# Mutations in a nanobody directed at a SchA/CurD-like protein

The target is a SchA/CurD-like domain-containing protein from Actinomycetes.

Target sequence: MIQRYAVTFRVRPGTEEAVAELLATYDSPNLRVDDDTRLVSTSVFMHGTTIVRMLEIEGDLIKVMRHLSQEPTIQHVETELHKYLVEEDKRDMSDPEGARKFFAKAMMRTVVTRWSPDDVRVAAANGAAQ

Starting nanobody (VHH) sequence: EVQLVESGGGLVQPGGSLTLSCAASGFPVQFQIMAWYRQAPGKKRELVAGIRSSGSTYYMDSVKGRFTISRDNAKNSVYLQMNSLRAEDTAVYYCARLAGSSDIYNPGLASWGQGTLVTVSS

The predicted pose of the binder on its target:
Amino acid sequence: MIQRYAVTFRVRPGTEEAVAELLATYDSPNLRVDDDTRLVSTSVFMHGTTIVRMLEIEGDLIKVMRHLSQEPTIQHVETELHKYLVEEDKRDMSDPEGARKFFAKAMMRTVVTRWSPDDVRVAAANGAAQ
Amino acid sequence: EVQLVESGGGLVQPGGSLTLSCAASGFPVQFQIMAWYRQAPGKKRELVAGIRSSGSTYYMDSVKGRFTISRDNAKNSVYLQMNSLRAEDTAVYYCARLAGSSDIYNPGLASWGQGTLVTVSS
Repeated sequence: MIQRYAVTFRVRPGTEEAVAELLATYDSPNLRVDDDTRLVSTSVFMHGTTIVRMLEIEGDLIKVMRHLSQEPTIQHVETELHKYLVEEDKRDMSDPEGARKFFAKAMMRTVVTRWSPDDVRVAAANGAAQ
Repeated sequence: EVQLVESGGGLVQPGGSLTLSCAASGFPVQFQIMAWYRQAPGKKRELVAGIRSSGSTYYMDSVKGRFTISRDNAKNSVYLQMNSLRAEDTAVYYCARLAGSSDIYNPGLASWGQGTLVTVSS
């Protein structure tokens, strides 16, 4: 079953274009964690200085967060992004669990998900459980 | 400012070799998808070879075994070693930084160099 999560954070005014370029250009990490767990997709949205990243996963969110936190590309992006974050959204750059802790702190509460009955991915998952 | 500067093109006989270089500035090559494309006269630009941040490489079928892409992170540079060159390899070769999209065959919003001409002729 595909699960959806979102995280949010803010950047300093005047840094929006630099942040958008950073987030749009890095190479994707390996999206498969193991046979049962993968990052299906991720999307980044920006409104003003507010960033939202949506994640779609299959399997275990904690495994995904740990996997991402260990990827050198993600560590680089977080190091560069740190330069733009507002103070309350910064993380400890020396902590090997830093990316995981950042995502856990920034996690948004899911209010609702509505599925199109015509989506083949969603129809297959919902047919088994809903 | 993002810049990609290709060099190493020239005239070579069939069966010969060339090494193309791409010096990058404004971003670290090690965390990006870097690729070589080529465009022959009257043809569309096509993917030749690419290298991911992980170091994984990929090649178009017609160059596999003859061309090798590599990266030197300390020099912030990408290379294309071209061996056993054929007339059909004649093209302008472009270095590119791809966006974070997974579709390397449709590069979208890539950053491009100006290109270096490779001519394979008797």

The site on the target comprises a helical stretch from A20 to T25, the following loop from Y26 to S28, and a helical patch formed by P72, T73 and H76. Numbering is sequential along each chain and follows no antibody scheme. Below, residues belong to the binder unless marked as the target's.

All structures, and all gains or losses in binding, are computed estimates rather than measurements. Each candidate carries two mutations made to the parent sequence, meaning the best design up to that point.

## R52→Y and G100→P

In the starting design, R52 in CDR2 forms a salt bridge with target D27 and a hydrogen bond to the backbone of target S28. G100 in CDR3 bonds backbone to backbone with target A24. When R52→Y and G100→P are introduced, predicted binding is greatly weakened, and the starting design remains the parent sequence.

No reliable binding geometry emerges. Tyrosine lacks the positive charge and proline lacks a backbone NH, so either could be responsible.

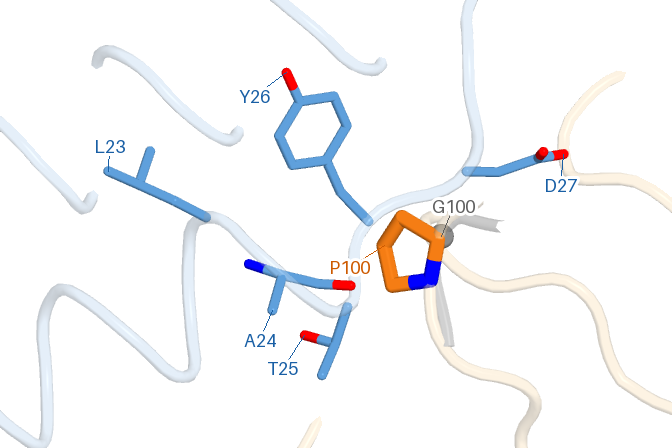
G100→P near target A24, T25 and D27, overlaid on the parent pose, with the old side chain gray, the new one orange and target residues blue. Dashes in these pictures mark polar contacts in a single prediction; the description keeps to bonds found in a majority of the models.

## R52→G and R97→E

R52→G removes the arginine paired with target D27. R97→E replaces a CDR3 arginine that forms a salt bridge with target E21 and rests against target T25. The mutations leave the binder's modelled hold far looser than that of the parent sequence, which is retained.

The candidate cannot be placed with confidence. Both acidic target residues lose their partners, and E97 plausibly repels target E21.

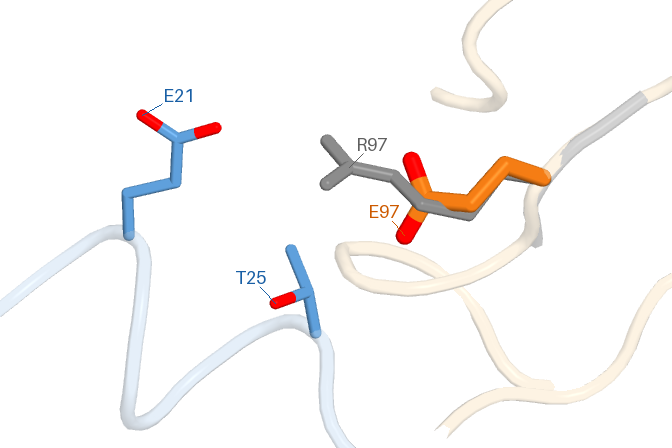
R97→E beside target E21 and T25, overlaid on the parent pose.

## F31→Y and Q32→Y

In CDR1, F31 lies against target P72, T73 and H76 and shares a backbone hydrogen bond with target D27, while Q32 touches only target T25. According to the structural model, F31→Y with Q32→Y increases binding, and this candidate becomes the parent sequence.

Y31 keeps the contacts of phenylalanine. Y32 retains target T25, extends to target Y26 and H76, and hydrogen-bonds to that histidine. Its ring and hydroxyl probably help by linking the two parts of the site, although the mutations are not tested separately.

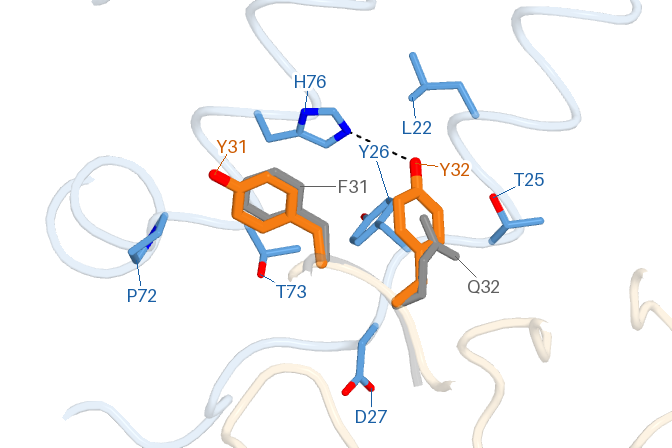
F31→Y and Q32→Y with target T25, Y26, D27, P72, T73 and H76.

## Y32→Q and G108→P

Y32→Q reverts the tyrosine spanning target T25, Y26 and H76, and G108→P alters a CDR3 residue with no persistent target contact. In short, the prediction is worse binding, so the parent sequence stands.

Q32 reaches only target T25, and P108 gains no lasting contact. The lost tyrosine contacts are the likely cause, though proline may also constrain the loop.

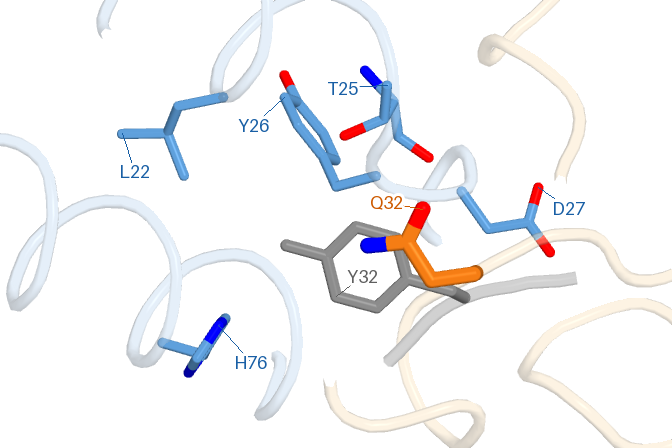
Y32→Q with target T25, Y26 and H76.

## Y32→Q and G100→V

Here Y32→Q accompanies G100→V, at a glycine whose backbone now bonds to those of target A24 and T25. Following these mutations, the target is expected to be bound far worse than by the parent sequence, and neither is kept.

Q32 touches and hydrogen-bonds to target T25, while V100 loses the backbone bonds and only grazes target A24 and Y26. The steeper decline than in the previous candidate suggests that branched valine obstructs the close approach of the backbones.

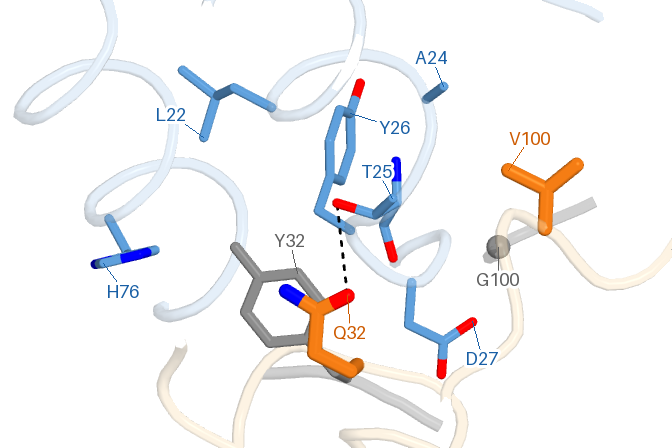
Y32→Q and G100→V with target A24, T25, Y26 and H76.

## P28→E and R52→N

P28 in CDR1 rests on target H76, and R52 pairs with target D27. When P28→E and R52→N enter the parent sequence, computed binding is much weakened, and both are discarded.

Each new residue scarcely reaches the former partner, and Y32 loses its hydrogen bond to target H76. Asparagine, short and neutral, cannot supply the salt bridge, and removing proline may loosen CDR1.

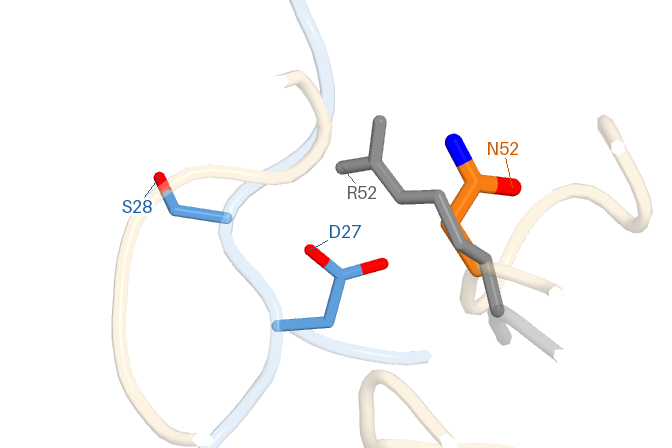
R52→N near target D27 and S28.

## P28→L and Y31→F

P28→L replaces the proline against target H76, and Y31→F removes the hydroxyl from the ring covering target P72, T73 and H76. Together they leave the predicted hold looser, so the parent sequence is unchanged.

F31 preserves the tyrosine's contacts, but L28 only brushes target H76, and the bond from Y32 to that histidine again disappears. This recurrence suggests that P28 helps position CDR1.

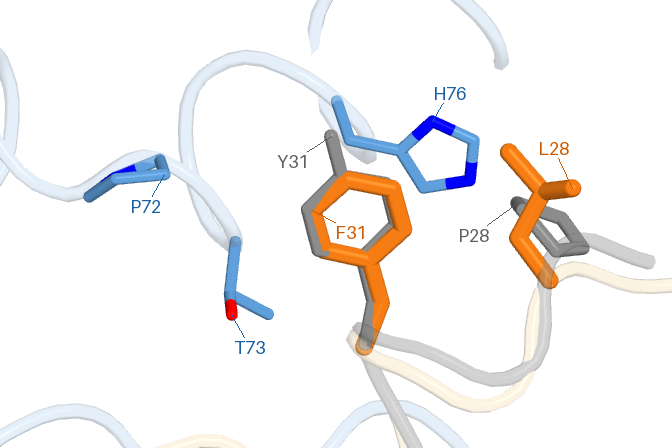
Y31→F and P28→L with target P72, T73 and H76.

## R97→Y and G100→E

R97 engages target E21 and T25, while G100 bonds to the backbone of target A24 and T25. According to the model, R97→Y with G100→E sharply decreases binding, and the candidate is set aside.

No dependable pose is found. Removing a positive charge and adding a negative one probably suits this acidic site poorly, and glutamate may also crowd the target backbone.

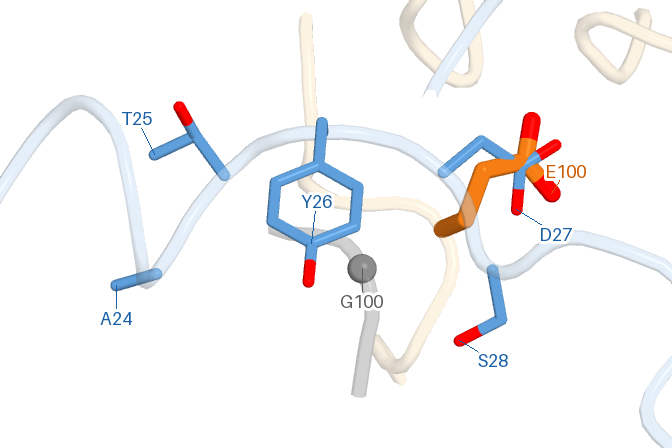
G100→E near target A24, T25 and D27, overlaid on the parent pose.

## L98→P and G100→A

L98→P changes a CDR3 residue that only skims target T25, and G100→A adds a methyl group where the backbone bonds to target A24 and T25. In brief, better binding is predicted, and this candidate becomes the parent sequence.

P98 makes only marginal contact with target A24 and T25, and A100 keeps the backbone bond to target A24 alone. The gains lie elsewhere: R97 adds a hydrogen bond to target T25, and L109 settles against target A20 and E21. Both new residues restrict backbone freedom, so either or both may favor a loop shape that fits the helix.

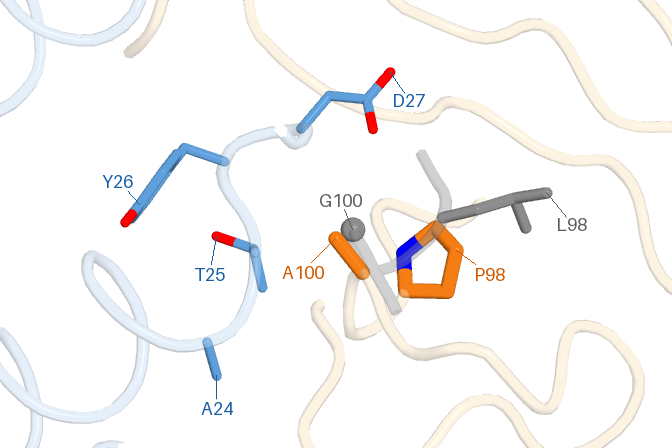
G100→A and L98→P with target A24, T25, Y26 and D27.

## R52→N and L109→T

R52 pairs with target D27, and L109 in CDR3 covers target A20, E21 and A24. Following R52→N and L109→T, the target is predicted to be bound far worse than by the parent sequence, which stays.

N52 hardly meets target D27, T109 has no stable contact, and R97 loses its bond to target T25. Both replacements appear too short to do the work of the originals.

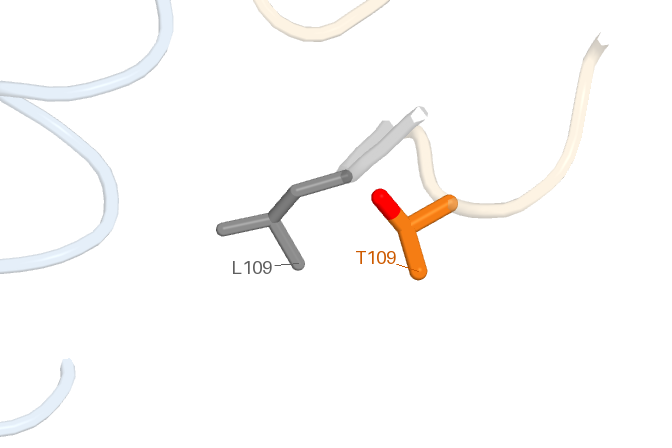
L109→T, with the parent binder overlaid on the new pose and no target residue near enough to draw.

## Y31→L and A99→M

Y31 covers target P72, T73 and H76, whereas A99 in CDR3 lightly touches target A24 and T25. When Y31→L and A99→M are introduced, modelled binding is greatly weakened, and neither is carried forward.

L31 keeps its backbone bond but loses target P72. M99 gains contact with target A24, yet L109 leaves target E21 and A24, and the bond from R97 to target T25 breaks. Methionine may displace L109, while leucine at 31 offers less surface than a ring.

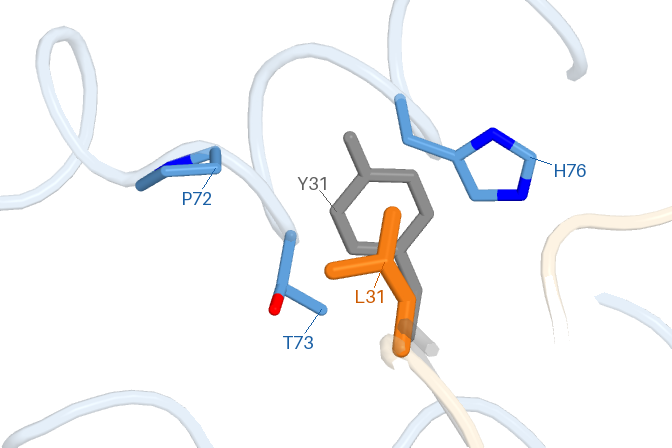
Y31→L with target P72, T73 and H76.

## Y31→F and A100→G

Y31→F and A100→G restore the starting residues at the ring facing target P72, T73 and H76 and at the backbone link to target A24. They leave the computed hold looser, and the parent sequence is kept.

Both positions retain their contacts, so these do not explain the decline. However, R97 loses its bond to target T25 and L109 loses target A20, consistent with glycine making CDR3 more flexible.

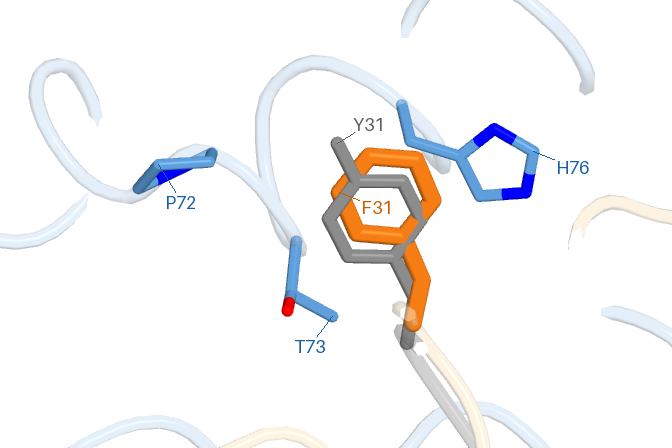
Y31→F with target P72, T73 and H76.

## Y31→H and S54→F

Y31→H changes the ring against target P72, T73 and H76, and S54→F enlarges a CDR2 residue at the edge of target D27. In the structural model, the pair strongly decreases binding and is not adopted.

H31 keeps the contacts and adds a hydrogen bond to target T73, while F54 merely grazes target D27 and S28. L109 loses target A20 and A24, and R97 its bond to target T25. A shift of the whole binder may outweigh the added bond.

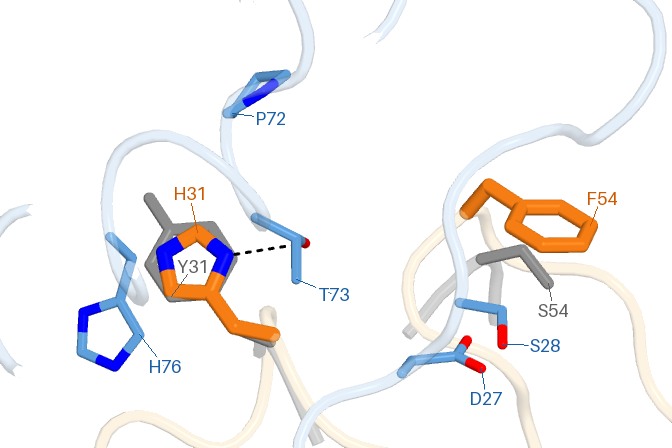
Y31→H and S54→F with target D27, S28, P72, T73 and H76.

## Y32→E and A99→R

Y32→E replaces the ring bridging target T25, Y26 and H76, and A99→R lengthens a residue just touching target A24 and T25. Put briefly, far worse binding is expected, and the parent sequence stands.

The complex has no trustworthy geometry. Glutamate probably cannot replace the aromatic packing, and arginine may be too bulky beside the helix.

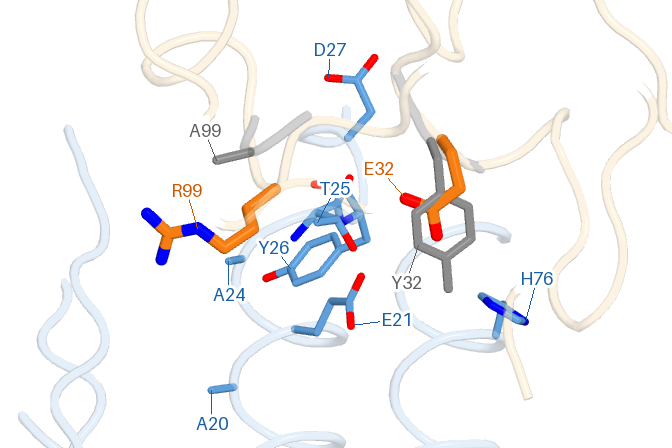
Y32→E and A99→R near target A24, T25, Y26 and H76, overlaid on the parent pose.

## Y31→I and A100→V

Y31 lies across target P72, T73 and H76, and A100 bonds to the backbone of target A24. After Y31→I and A100→V, the target is predicted to be bound much worse than by the parent sequence, so both are dropped.

The binder's placement is uncertain. Both new side chains branch close to the backbone, which may disturb the main-chain hydrogen bonds at these positions.

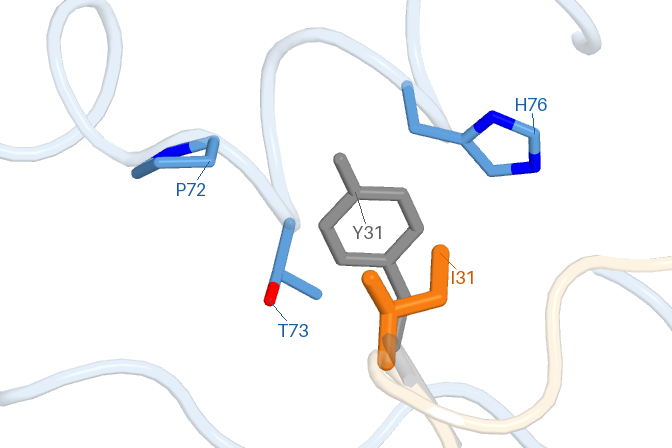
Y31→I with target P72, T73 and H76.

## Y32→H and A99→S

Y32 contacts target T25, Y26 and H76, and A99 skims target A24 and T25. When Y32→H and A99→S are introduced, predicted binding is greatly weakened, and the parent sequence is retained.

H32 keeps target T25 and Y26 but seems too short to reach target H76. S99 remains peripheral, yet L109 loses target A20 and E21 and R97 its bond to target T25, suggesting that CDR3 shifts.

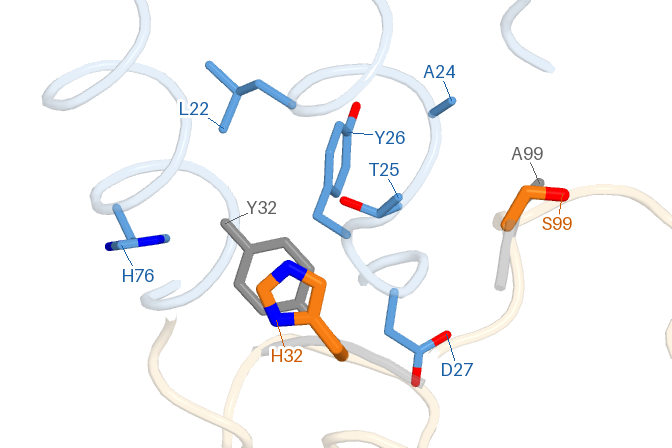
Y32→H and A99→S with target A24, T25, Y26 and H76.

## P28→Q and R97→S

P28→Q replaces the proline on target H76, and R97→S shortens the side chain bonded to target E21 and T25. The mutations leave the modelled hold far looser, and neither is kept.

No convincing pose results. Serine cannot form the salt bridge, and glutamine probably supports the shape of CDR1 less well than proline.

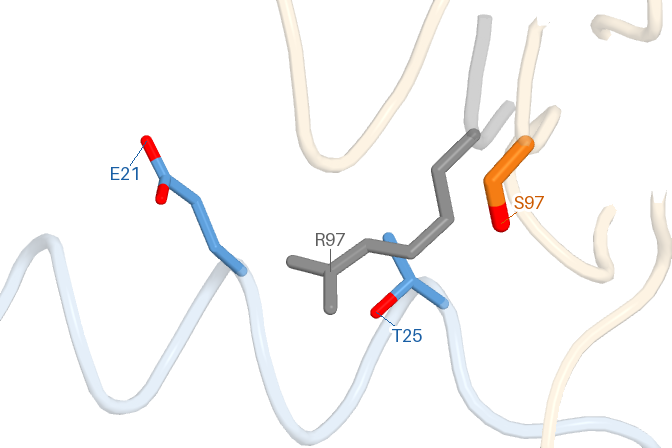
R97→S with target E21 and T25.

## The resulting design

The best design carries F31→Y, Q32→Y, L98→P and G100→A. It is predicted to bind far better than the starting nanobody, and its interface is modelled with moderate confidence.

Final sequence: EVQLVESGGGLVQPGGSLTLSCAASGFPVQYYIMAWYRQAPGKKRELVAGIRSSGSTYYMDSVKGRFTISRDNAKNSVYLQMNSLRAEDTAVYYCARPAASSDIYNPGLASWGQGTLVTVSS

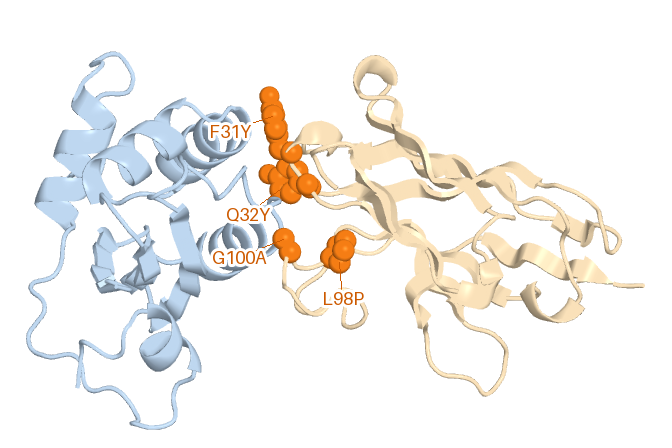
The whole final complex, with the target pale blue, the binder pale orange and side chains that differ from the start as orange spheres.

## What the predictions favor

Because the mutations come in pairs, preferences at single positions are inferences. In CDR1, the predictions favor proline at 28, tyrosine at 31 over target P72, T73 and H76, and tyrosine at 32 reaching from target T25 to H76. They also favor arginines at 52 and 97, opposite target D27 and E21. I33 and S53 contact target D27, and S111 hydrogen-bonds to target E21, but these positions are not varied.

In CDR3, the preferred combination is proline at 98, alanines at 99 and 100, and a hydrophobic leucine at 109 against target A20, E21 and A24. The predictions argue against removing either arginine, adding acidic residues at the interface, shrinking the CDR1 tyrosines, or placing anything larger than alanine at 99 or 100, where the loop runs close to the target helix.